Engineer: The target is a DUF4387 domain-containing protein: MKAKKLGELAKTIRSKNAGVNKITFDIIFRDRATYEAVKLSRAITRASMAALYGIGQERISDFVEYDPGLAIKFTIFRRAPSGSAGDGDIFGAQQYAPLLDVPVMLRTTHP

The starting minibinder is: MTEEEAREAFRAFARETYIEMLRRHPEVVANWARRTGGSGSEEDFFDGNFDIIWEALKDYWLELLEQ

Predicted complex (target, then binder):
């Protein structure tokens, strides 16, 4: 059993600010086999993304496994603006950066 | 193997994997610690989030152990 980094498996990982309190994330795969393997691994779920970003699951609004596009998409409400000065970006310029290193547990290819 | 034994095997495996990832992204731990009032260590992050991680992955983990 071997963990690979999500950034090595995905074709595209990106994020986009949606107003002051939301960030949308897209994780797009280049082929169906990889997309299905990553879904099966459960590395990317509402729960695991909440844990990664240190938020409650209720802060994740739109979690969608979009099969026709080989994509997993979700939206996060940031921490409340009243609670943090300068809370426009969890990690400075790159909100999607932790996704690159999310471990994905894959089956070995042994017979 | 019992589910409890499988959970502890997962904890041991996932802890090392998550700590390695968290060391590369120290802002993840820092932001979590600020939000929760914790110590800000990678270990505290993992321990505080383990139940969530396990519930997300347990069915897959149990399937892998059956191989």
């Amino acid at each position: 059993m071997k963990a690979k980094k999500l950034g090595e498996l995905a074709k595209t990982i990106r994020s986009k600010n949606a107003g002051v309190n939301k960030i949308t994330f897209d994780i797009i795969f280049r082929d169906r086999a990889t997309y299905e393997a990553v879904k099966l691994s459960r590395a990317i779920t509402r729960a695991s993304m909440a844990a990664l970003y240190g938020i409650g699951q209720e802060r994740i609004s739109d979690f969608v496994e979009y099969d026709p596009g080989l994509a997993i998409k979700f939206t996060i409400f940031r921490r409340a603006p009243s609670g943090s000065a300068g809370d426009g970006d969890i990690f400075g310029a790159q909100q999607y950066a932790p996704l690159l290193d999310v471990p994905v547990m894959l089956r070995t290819t042994h017979p | 193997m019992t589910e409890e034994e499988a959970r502890e095997a997962f904890r041991a495996f996932a802890r090392e994997t998550y700590i390695e990832m968290l060391r590369r992204h120290p802002e993840v731990v820092a932001n979590w610690a600020r939000r929760t009032g914790g110590s800000g260590s990678e270990e505290d992050f993992f321990d505080g989030n383990f139940d969530i991680i396990w519930e997300a992955l347990k069915d897959y983990w149990l399937e892998l152990l059956e191989q």

Analyst: All structures and binding effects here are computed, not measured.

Engineer: Trial 1 makes the binder swaps R24N and L64I. The parent, our best design so far, has no reliable pose to show what either residue touches. Would predicted binding get stronger?

Analyst: No, it would weaken, so the parent stays. The variant has no reliable pose either, leaving no contacts to explain why.

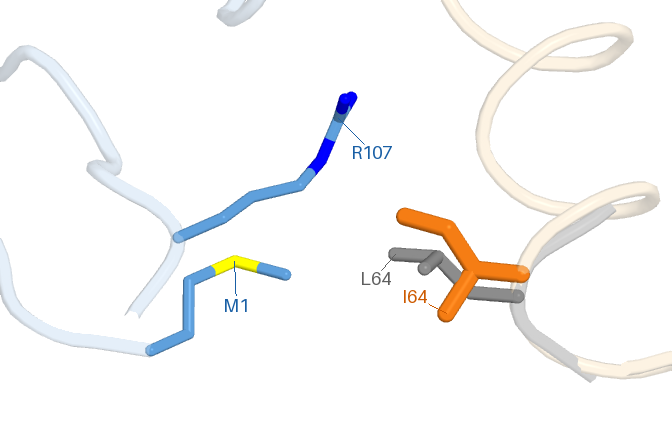
L64I near target M1 and R107, with the binders superimposed, the old side chain gray, the new one orange and target residues blue. The close-ups each come from a single predicted structure, whose polar contacts are dashed; the discussion ignores those that don't recur across predictions.

Engineer: Trial 2 tries F10Y and Y18A in helix 1 and E63R in helix 3, all without known contacts. Is binding predicted to drop?

Analyst: Yes, it is, and the swaps are discarded. The binder's placement remains uncertain, so the cause is unclear.

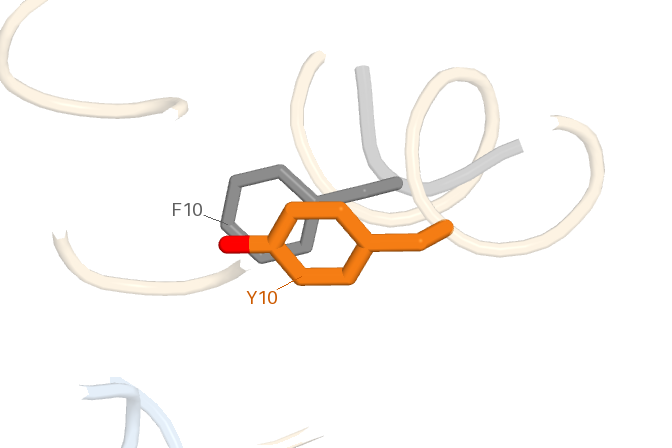
F10Y on superimposed binders, with no target residue near enough to draw.

Engineer: Trial 3 makes D44A and F45W in helix 3, again without known contacts. Will the target be bound less tightly?

Analyst: No, far more tightly by prediction, and this becomes the parent. A pose emerges with W45 against target A51, while A44 has no consistent partner. The larger ring may cover that small hydrophobic residue better, but removing the aspartate's charge could also matter.

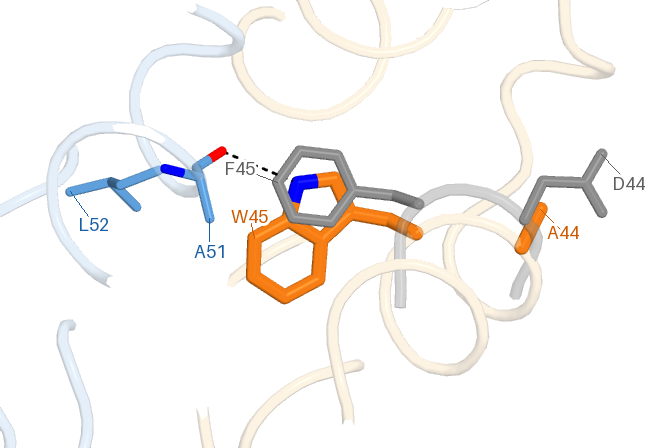
F45W and D44A with target A51 and L52.

Engineer: Trial 4 brings R24E, H25Y and E27I. Binder R24 forms a salt bridge with target D101, though near positive K5. Loop residue H25 hydrogen-bonds to D101 and contacts target A97 and P98, which E27 grazes. Which way would binding move?

Analyst: Sharply downward, most likely. The predicted pose dissolves, and we keep the parent. Glutamate at 24 would turn attraction to D101 into repulsion, a plausible cause, though the swaps aren't separated.

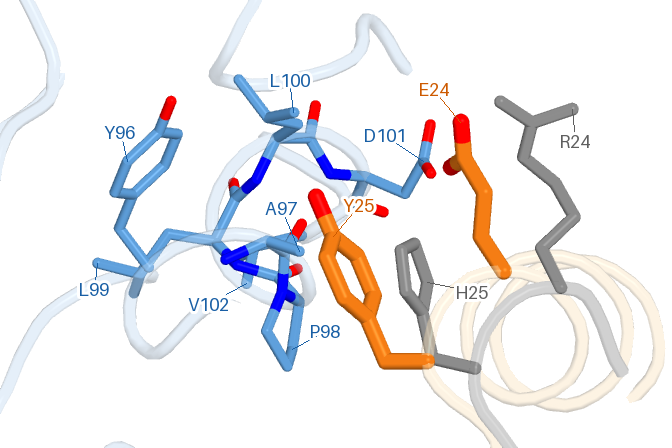
H25Y and R24E overlaid on the parent's pose, by target A97, P98 and D101.

Engineer: Trial 5 has A9E, I52E and Y60H. Binder A9 has no regular partner, and I52 rests on target A47. Y60 contacts target L40, S41 and M105, hydrogen-bonding to the M105 backbone. Is binding diminished?

Analyst: Yes, greatly, in the prediction, so nothing carries forward. H60 hydrogen-bonds to the L40 and M105 backbones, and binder W61 reaches M105. E52, however, leaves A47 and only brushes target Q57. A charge probably suits that hydrophobic contact poorly.

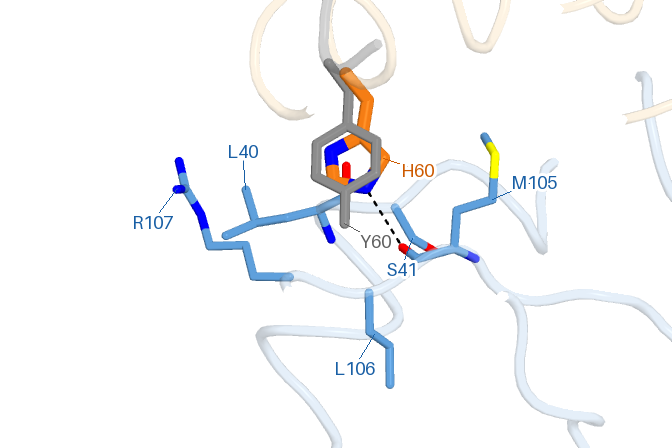
Y60H with target L40, S41 and M105.

Engineer: Trial 6 pairs Y60H with Y18I. Binder Y60 has those same contacts, and Y18 lies against target P103. Does this strengthen, weaken or preserve binding?

Analyst: Weakens it greatly, by this estimate, and the parent stands. H60 retains the tyrosine's partners, but I18 hardly reaches P103. Aromatic rings stack well on proline, so losing that ring may be the cost.

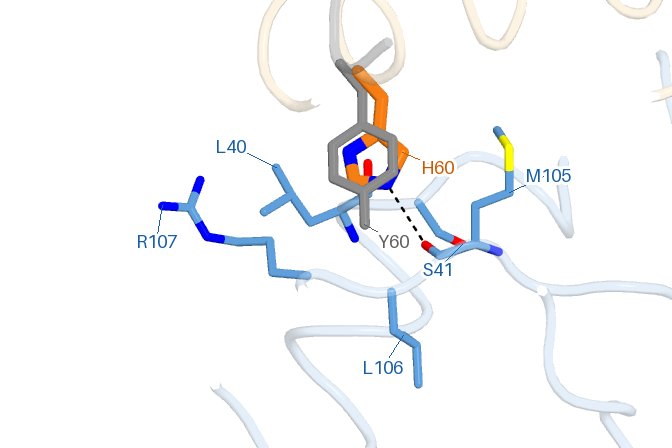
Y60H beside target L40, S41 and M105.

Engineer: Trial 7 combines R34H, at a helix 2 position with no lasting contact, and Y60F, at the tyrosine bonded to target M105. Would binding get stronger?

Analyst: No, it is predicted to weaken a lot, so both are dropped. F60 contacts target M1, S41 and R107, leaving L40 and M105, and binder L64 loses R107. Without the hydroxyl, the ring cannot make the backbone hydrogen bond, which may have positioned this helix.

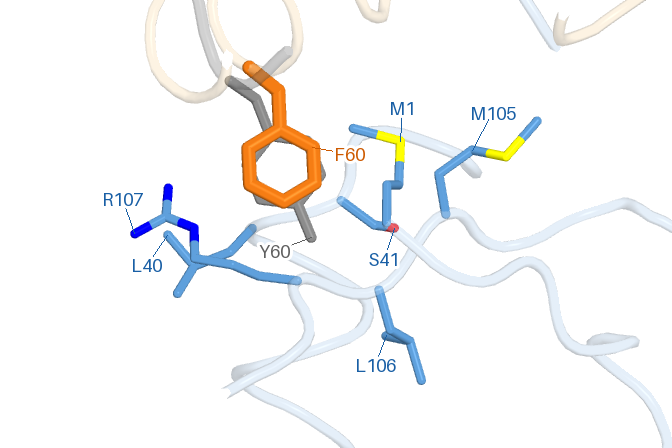
Y60F among target M1, L40, S41, M105 and R107.

Engineer: Trial 8 makes F13Y, R35D and A56F. Binder F13 touches target M1 and M105, R35 lies along target G54 and I55, and A56 has a backbone hydrogen bond to target R42. Is binding predicted to drop?

Analyst: Yes, steeply, and the parent is retained. No dependable pose remains. A hydroxyl among methionines, a reversed charge or added bulk near R42 could each be responsible.

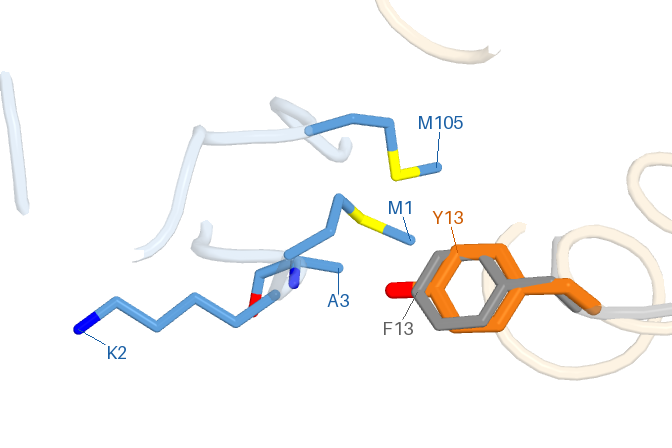
F13Y overlaid on the parent's pose, with target M1, K2, A3 and M105.

Engineer: Trial 9 tries L57Q and E66S in helix 3. Binder L57 leans on target R42, while E66 has no stable contact. Will the target be bound less tightly?

Analyst: No, the prediction is tighter binding, making this the parent. Q57 keeps R42 and adds target M105, while binder F13 gains target A3 and W61 gains M105. Glutamine may suit a site bordered by both charged and hydrophobic groups. S66 stays off the target, though it could contribute indirectly.

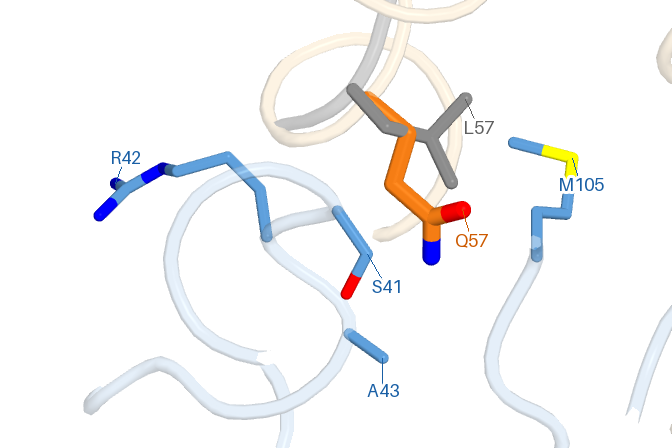
L57Q with target S41, R42, A43 and M105.

Engineer: Trial 10 combines E4A, T17Q and Y60H. Binder E4 has no regular partner, T17 touches target P103, and Y60 still sits against target L40, S41 and M105. Which direction would binding move?

Analyst: Upward, the prediction says, and all three enter the parent. Q17 spans target A3 and P103, H60 preserves the M105 backbone bond, and binder L64 gains target M105 and L106. Glutamine's extra reach may help. Histidine evidently can work at 60, which suggests its companion swaps hurt in trials 5 and 6, although the parent differed then.

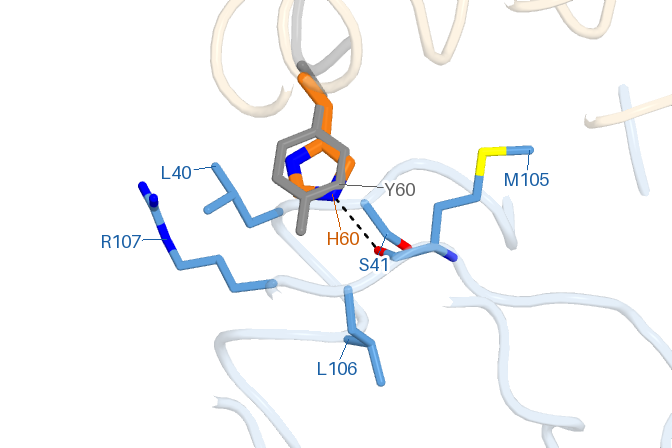
Y60H next to target L40, S41, M105 and L106.

Engineer: Trial 11 makes A14G, R34E and L64Y. Binder A14 grazes target M105, R34 has no consistent contact, and L64 nestles among target M1, M105, L106 and R107. Is binding diminished?

Analyst: Yes, heavily, as modelled, so the parent stays. Y64 keeps only M1, adding a hydrogen bond to its backbone, and binder H60 and W61 stop pressing against M105. Tyrosine may be too bulky here, and glycine could also loosen helix 1.

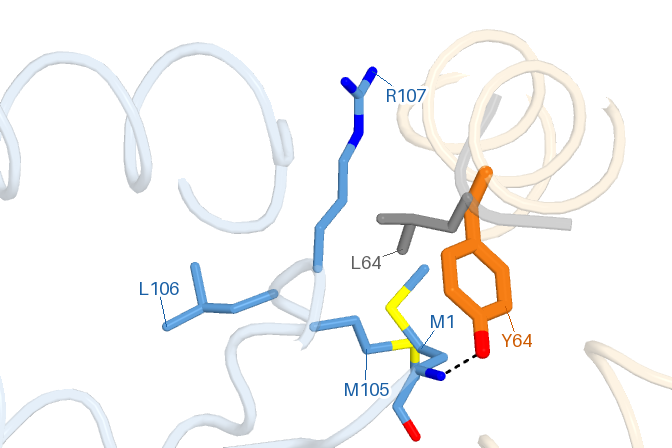
L64Y with target M1, M105, L106 and R107.

Engineer: Trial 12 has H25Y, R35Y and N49M. Binder H25 hydrogen-bonds to target D101, R35 contacts target G54 and I55, and N49 touches target A51. What is your estimate for binding?

Analyst: It weakens, by this estimate, and the swaps are set aside. Y35 adds target G56 and M49 adds target S48. But Y25 trades the D101 bond for one to the target's A97 backbone, and binder W45 loses its hold on A51. The new contacts may not repay those losses.

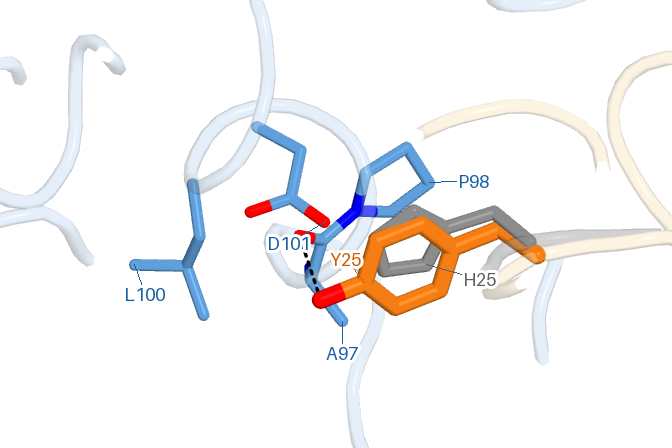
H25Y with target A97, P98 and D101.

Engineer: Trial 13 tries Q17D and V28K. Binder Q17 touches target A3 and P103, and V28, in helix 2, meets target L52 and P98. Would binding get stronger?

Analyst: No, it is expected to become much weaker, so neither is kept. D17 loses A3, and K28 exchanges L52 for target Y53. Both put charges against nonpolar surfaces, where shedding water is probably costly.

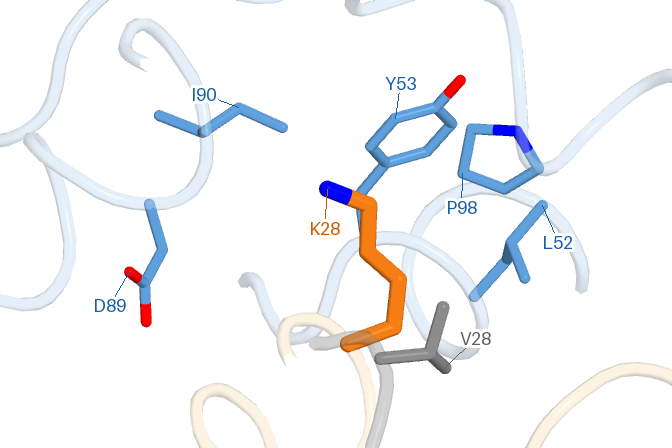
V28K among target L52, Y53 and P98.

Engineer: Trial 14 makes Q17N, E27K and R35K. Binder Q17 spans target A3 and P103, E27 rests on target I90, and R35 on target G54 and I55. Is binding predicted to drop?

Analyst: No, it's predicted to stay about level, and the parent is unchanged. N17 keeps both partners, K35 keeps its own and hydrogen-bonds to the I55 backbone, and K27 merely skims target D89. Conservative swaps seem tolerated at 17 and 35, and the I90 contact at 27 looks dispensable.

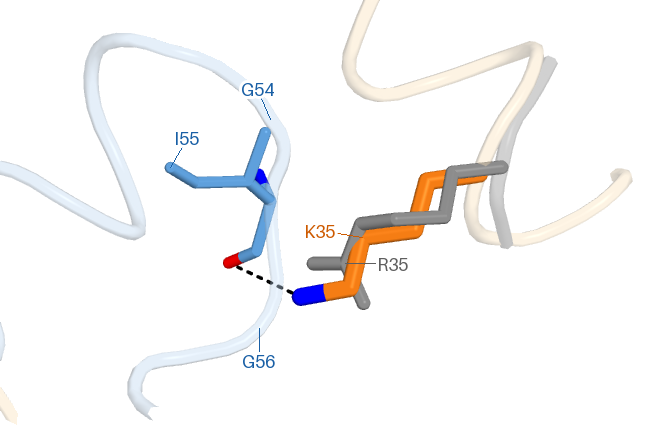
R35K with target G54, I55 and G56.

Engineer: Trial 15 pairs F13L with N31Q. Binder F13 contacts target K2, A3 and M105, and N31 touches target I90. Will the target be bound less tightly?

Analyst: No, about equally tightly in the model, so we stay with the parent. L13 retains only M105, while Q31 adds target G54. A smaller hydrophobic residue may suffice at 13, or the two changes may offset each other.

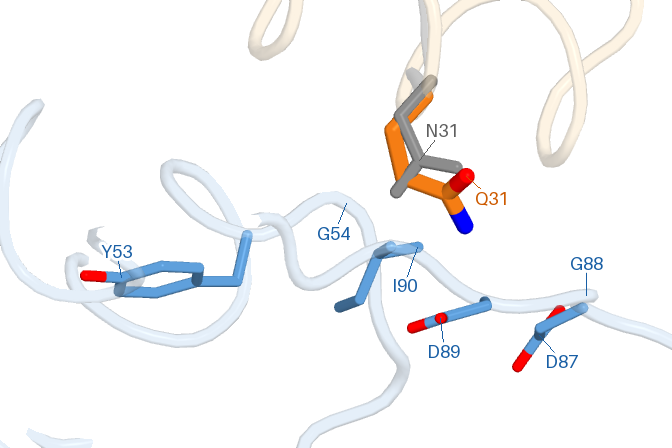
N31Q with target G54, I90 and their neighbours.

Engineer: Trial 16 combines Y18I and L64R. Binder Y18 lies on target P103, and L64 among target M1, M105, L106 and R107. Which way would binding go?

Analyst: Far downward, by prediction, and both are rejected. The pose shifts, I18 moves to target Q94 and A97, and R64 has no lasting contact. Arginine probably fits badly in a hydrophobic patch beside positive R107, and the ring at 18 is missing again.

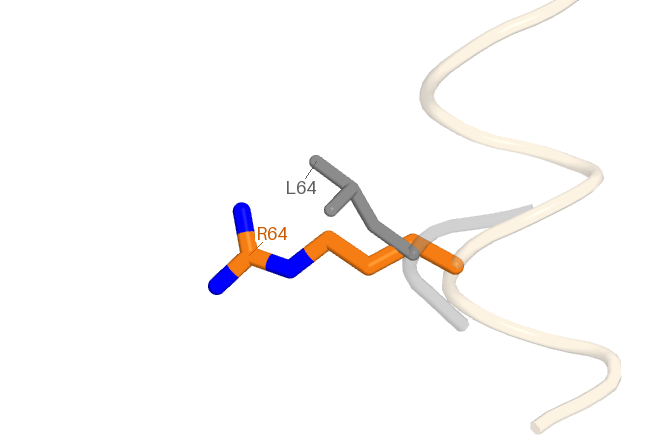
L64R on superimposed binders, with no target residue within drawing range.

Engineer: Trial 17 makes Q57D and E63Q. Binder Q57 leans on target R42, and E63 forms a salt bridge with target R107. Is binding diminished?

Analyst: Yes, the predicted loss is large, and the parent stands. Q63 only grazes R107. D57 contacts target M105 instead of pairing with R42, and binder H60 loses target L40 and S41. The missing salt bridge and a charge beside methionine may both hurt.

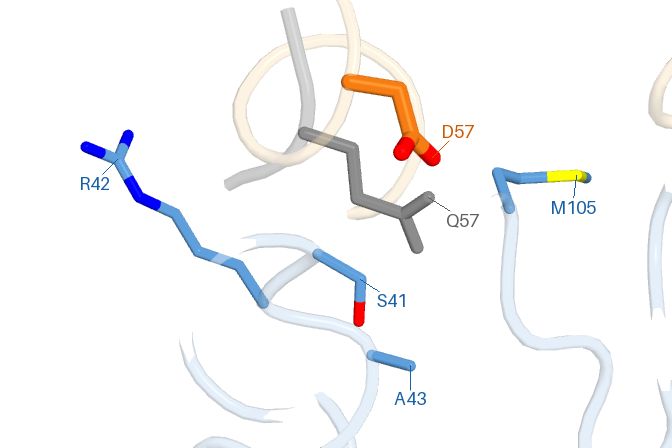
Q57D with target S41, R42, A43 and M105.

Engineer: Trial 18 tries R24K and E27D. Binder R24 pairs with target D101 near K5, and E27 touches target I90. Is binding strengthened, weakened or preserved?

Analyst: Roughly preserved, by this estimate, and the parent remains. K24 maintains the salt bridge, while D27 falls out of contact. Together with trial 4, this suggests positive charge matters more at 24 than arginine's shape.

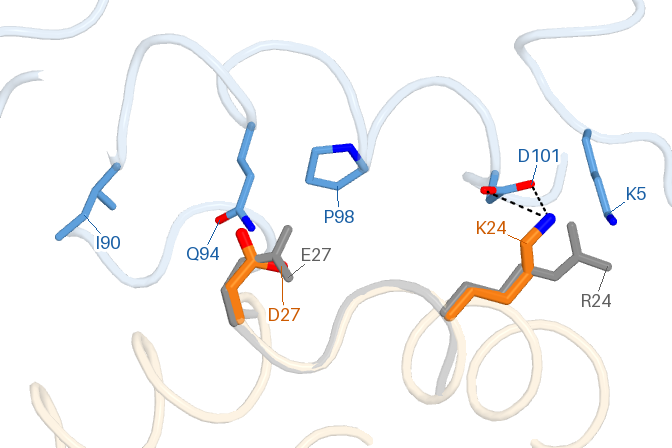
R24K and E27D with target K5, I90 and D101.

Engineer: Trial 19 makes Q57M and H60D. Binder Q57 touches target R42, and H60 contacts target L40, S41 and M105, bonding to the M105 backbone. Would binding get stronger?

Analyst: No, it would weaken, according to the prediction, so neither carries forward. M57 reaches target M1, S41 and M105, but D60 only brushes target M1, L40 and R107. Aspartate lacks both the ring and the hydrogen-bond donor that tyrosine and histidine share, which likely explains the lost bond.

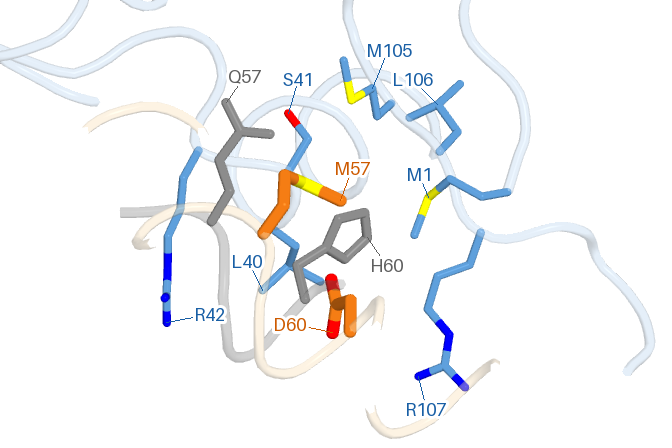
H60D and Q57M with target M1, L40, S41, R42 and M105.

Engineer: Which design is best overall?

Analyst: The one from trial 10, carrying E4A, T17Q, D44A, F45W, L57Q, Y60H and E66S. It has a confident modelled interface and is predicted to bind far better than the start.

Its sequence is: MTEAEAREAFRAFAREQYIEMLRRHPEVVANWARRTGGSGSEEAWFDGNFDIIWEAQKDHWLELLSQ

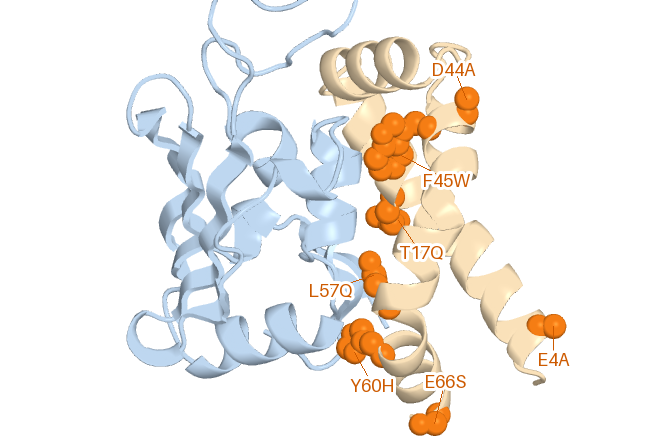
The final complex, with the target pale blue, the binder pale orange and side chains that differ from the start as orange spheres.

Engineer: What does this target want from a binder?

Analyst: The predictions favor hydrophobic cover around target M1 and M105, from binder F10, F13, W61 and L64. At binder position 60 they favor a ring that can donate a hydrogen bond to the M105 backbone, either histidine or tyrosine. Target P103 appears to suit an aromatic ring at 18 and a neutral amide at 17. Binder V28, W45 and I52 cover further nonpolar spots, at target L52, A51 and A47 respectively.

The favored polar partners are arginine or lysine at 24 and histidine at 25 for target D101, glutamate at 63 for target R107, and glutamine at 57 beside target R42. Position 27 looks forgiving.

Because the swaps came in groups, the warnings are inferences. The predictions argue against acids at 17, 24, 52, 57 and 60, lysine at 28, isoleucine at 18, phenylalanine at 60, and tyrosine or arginine at 64.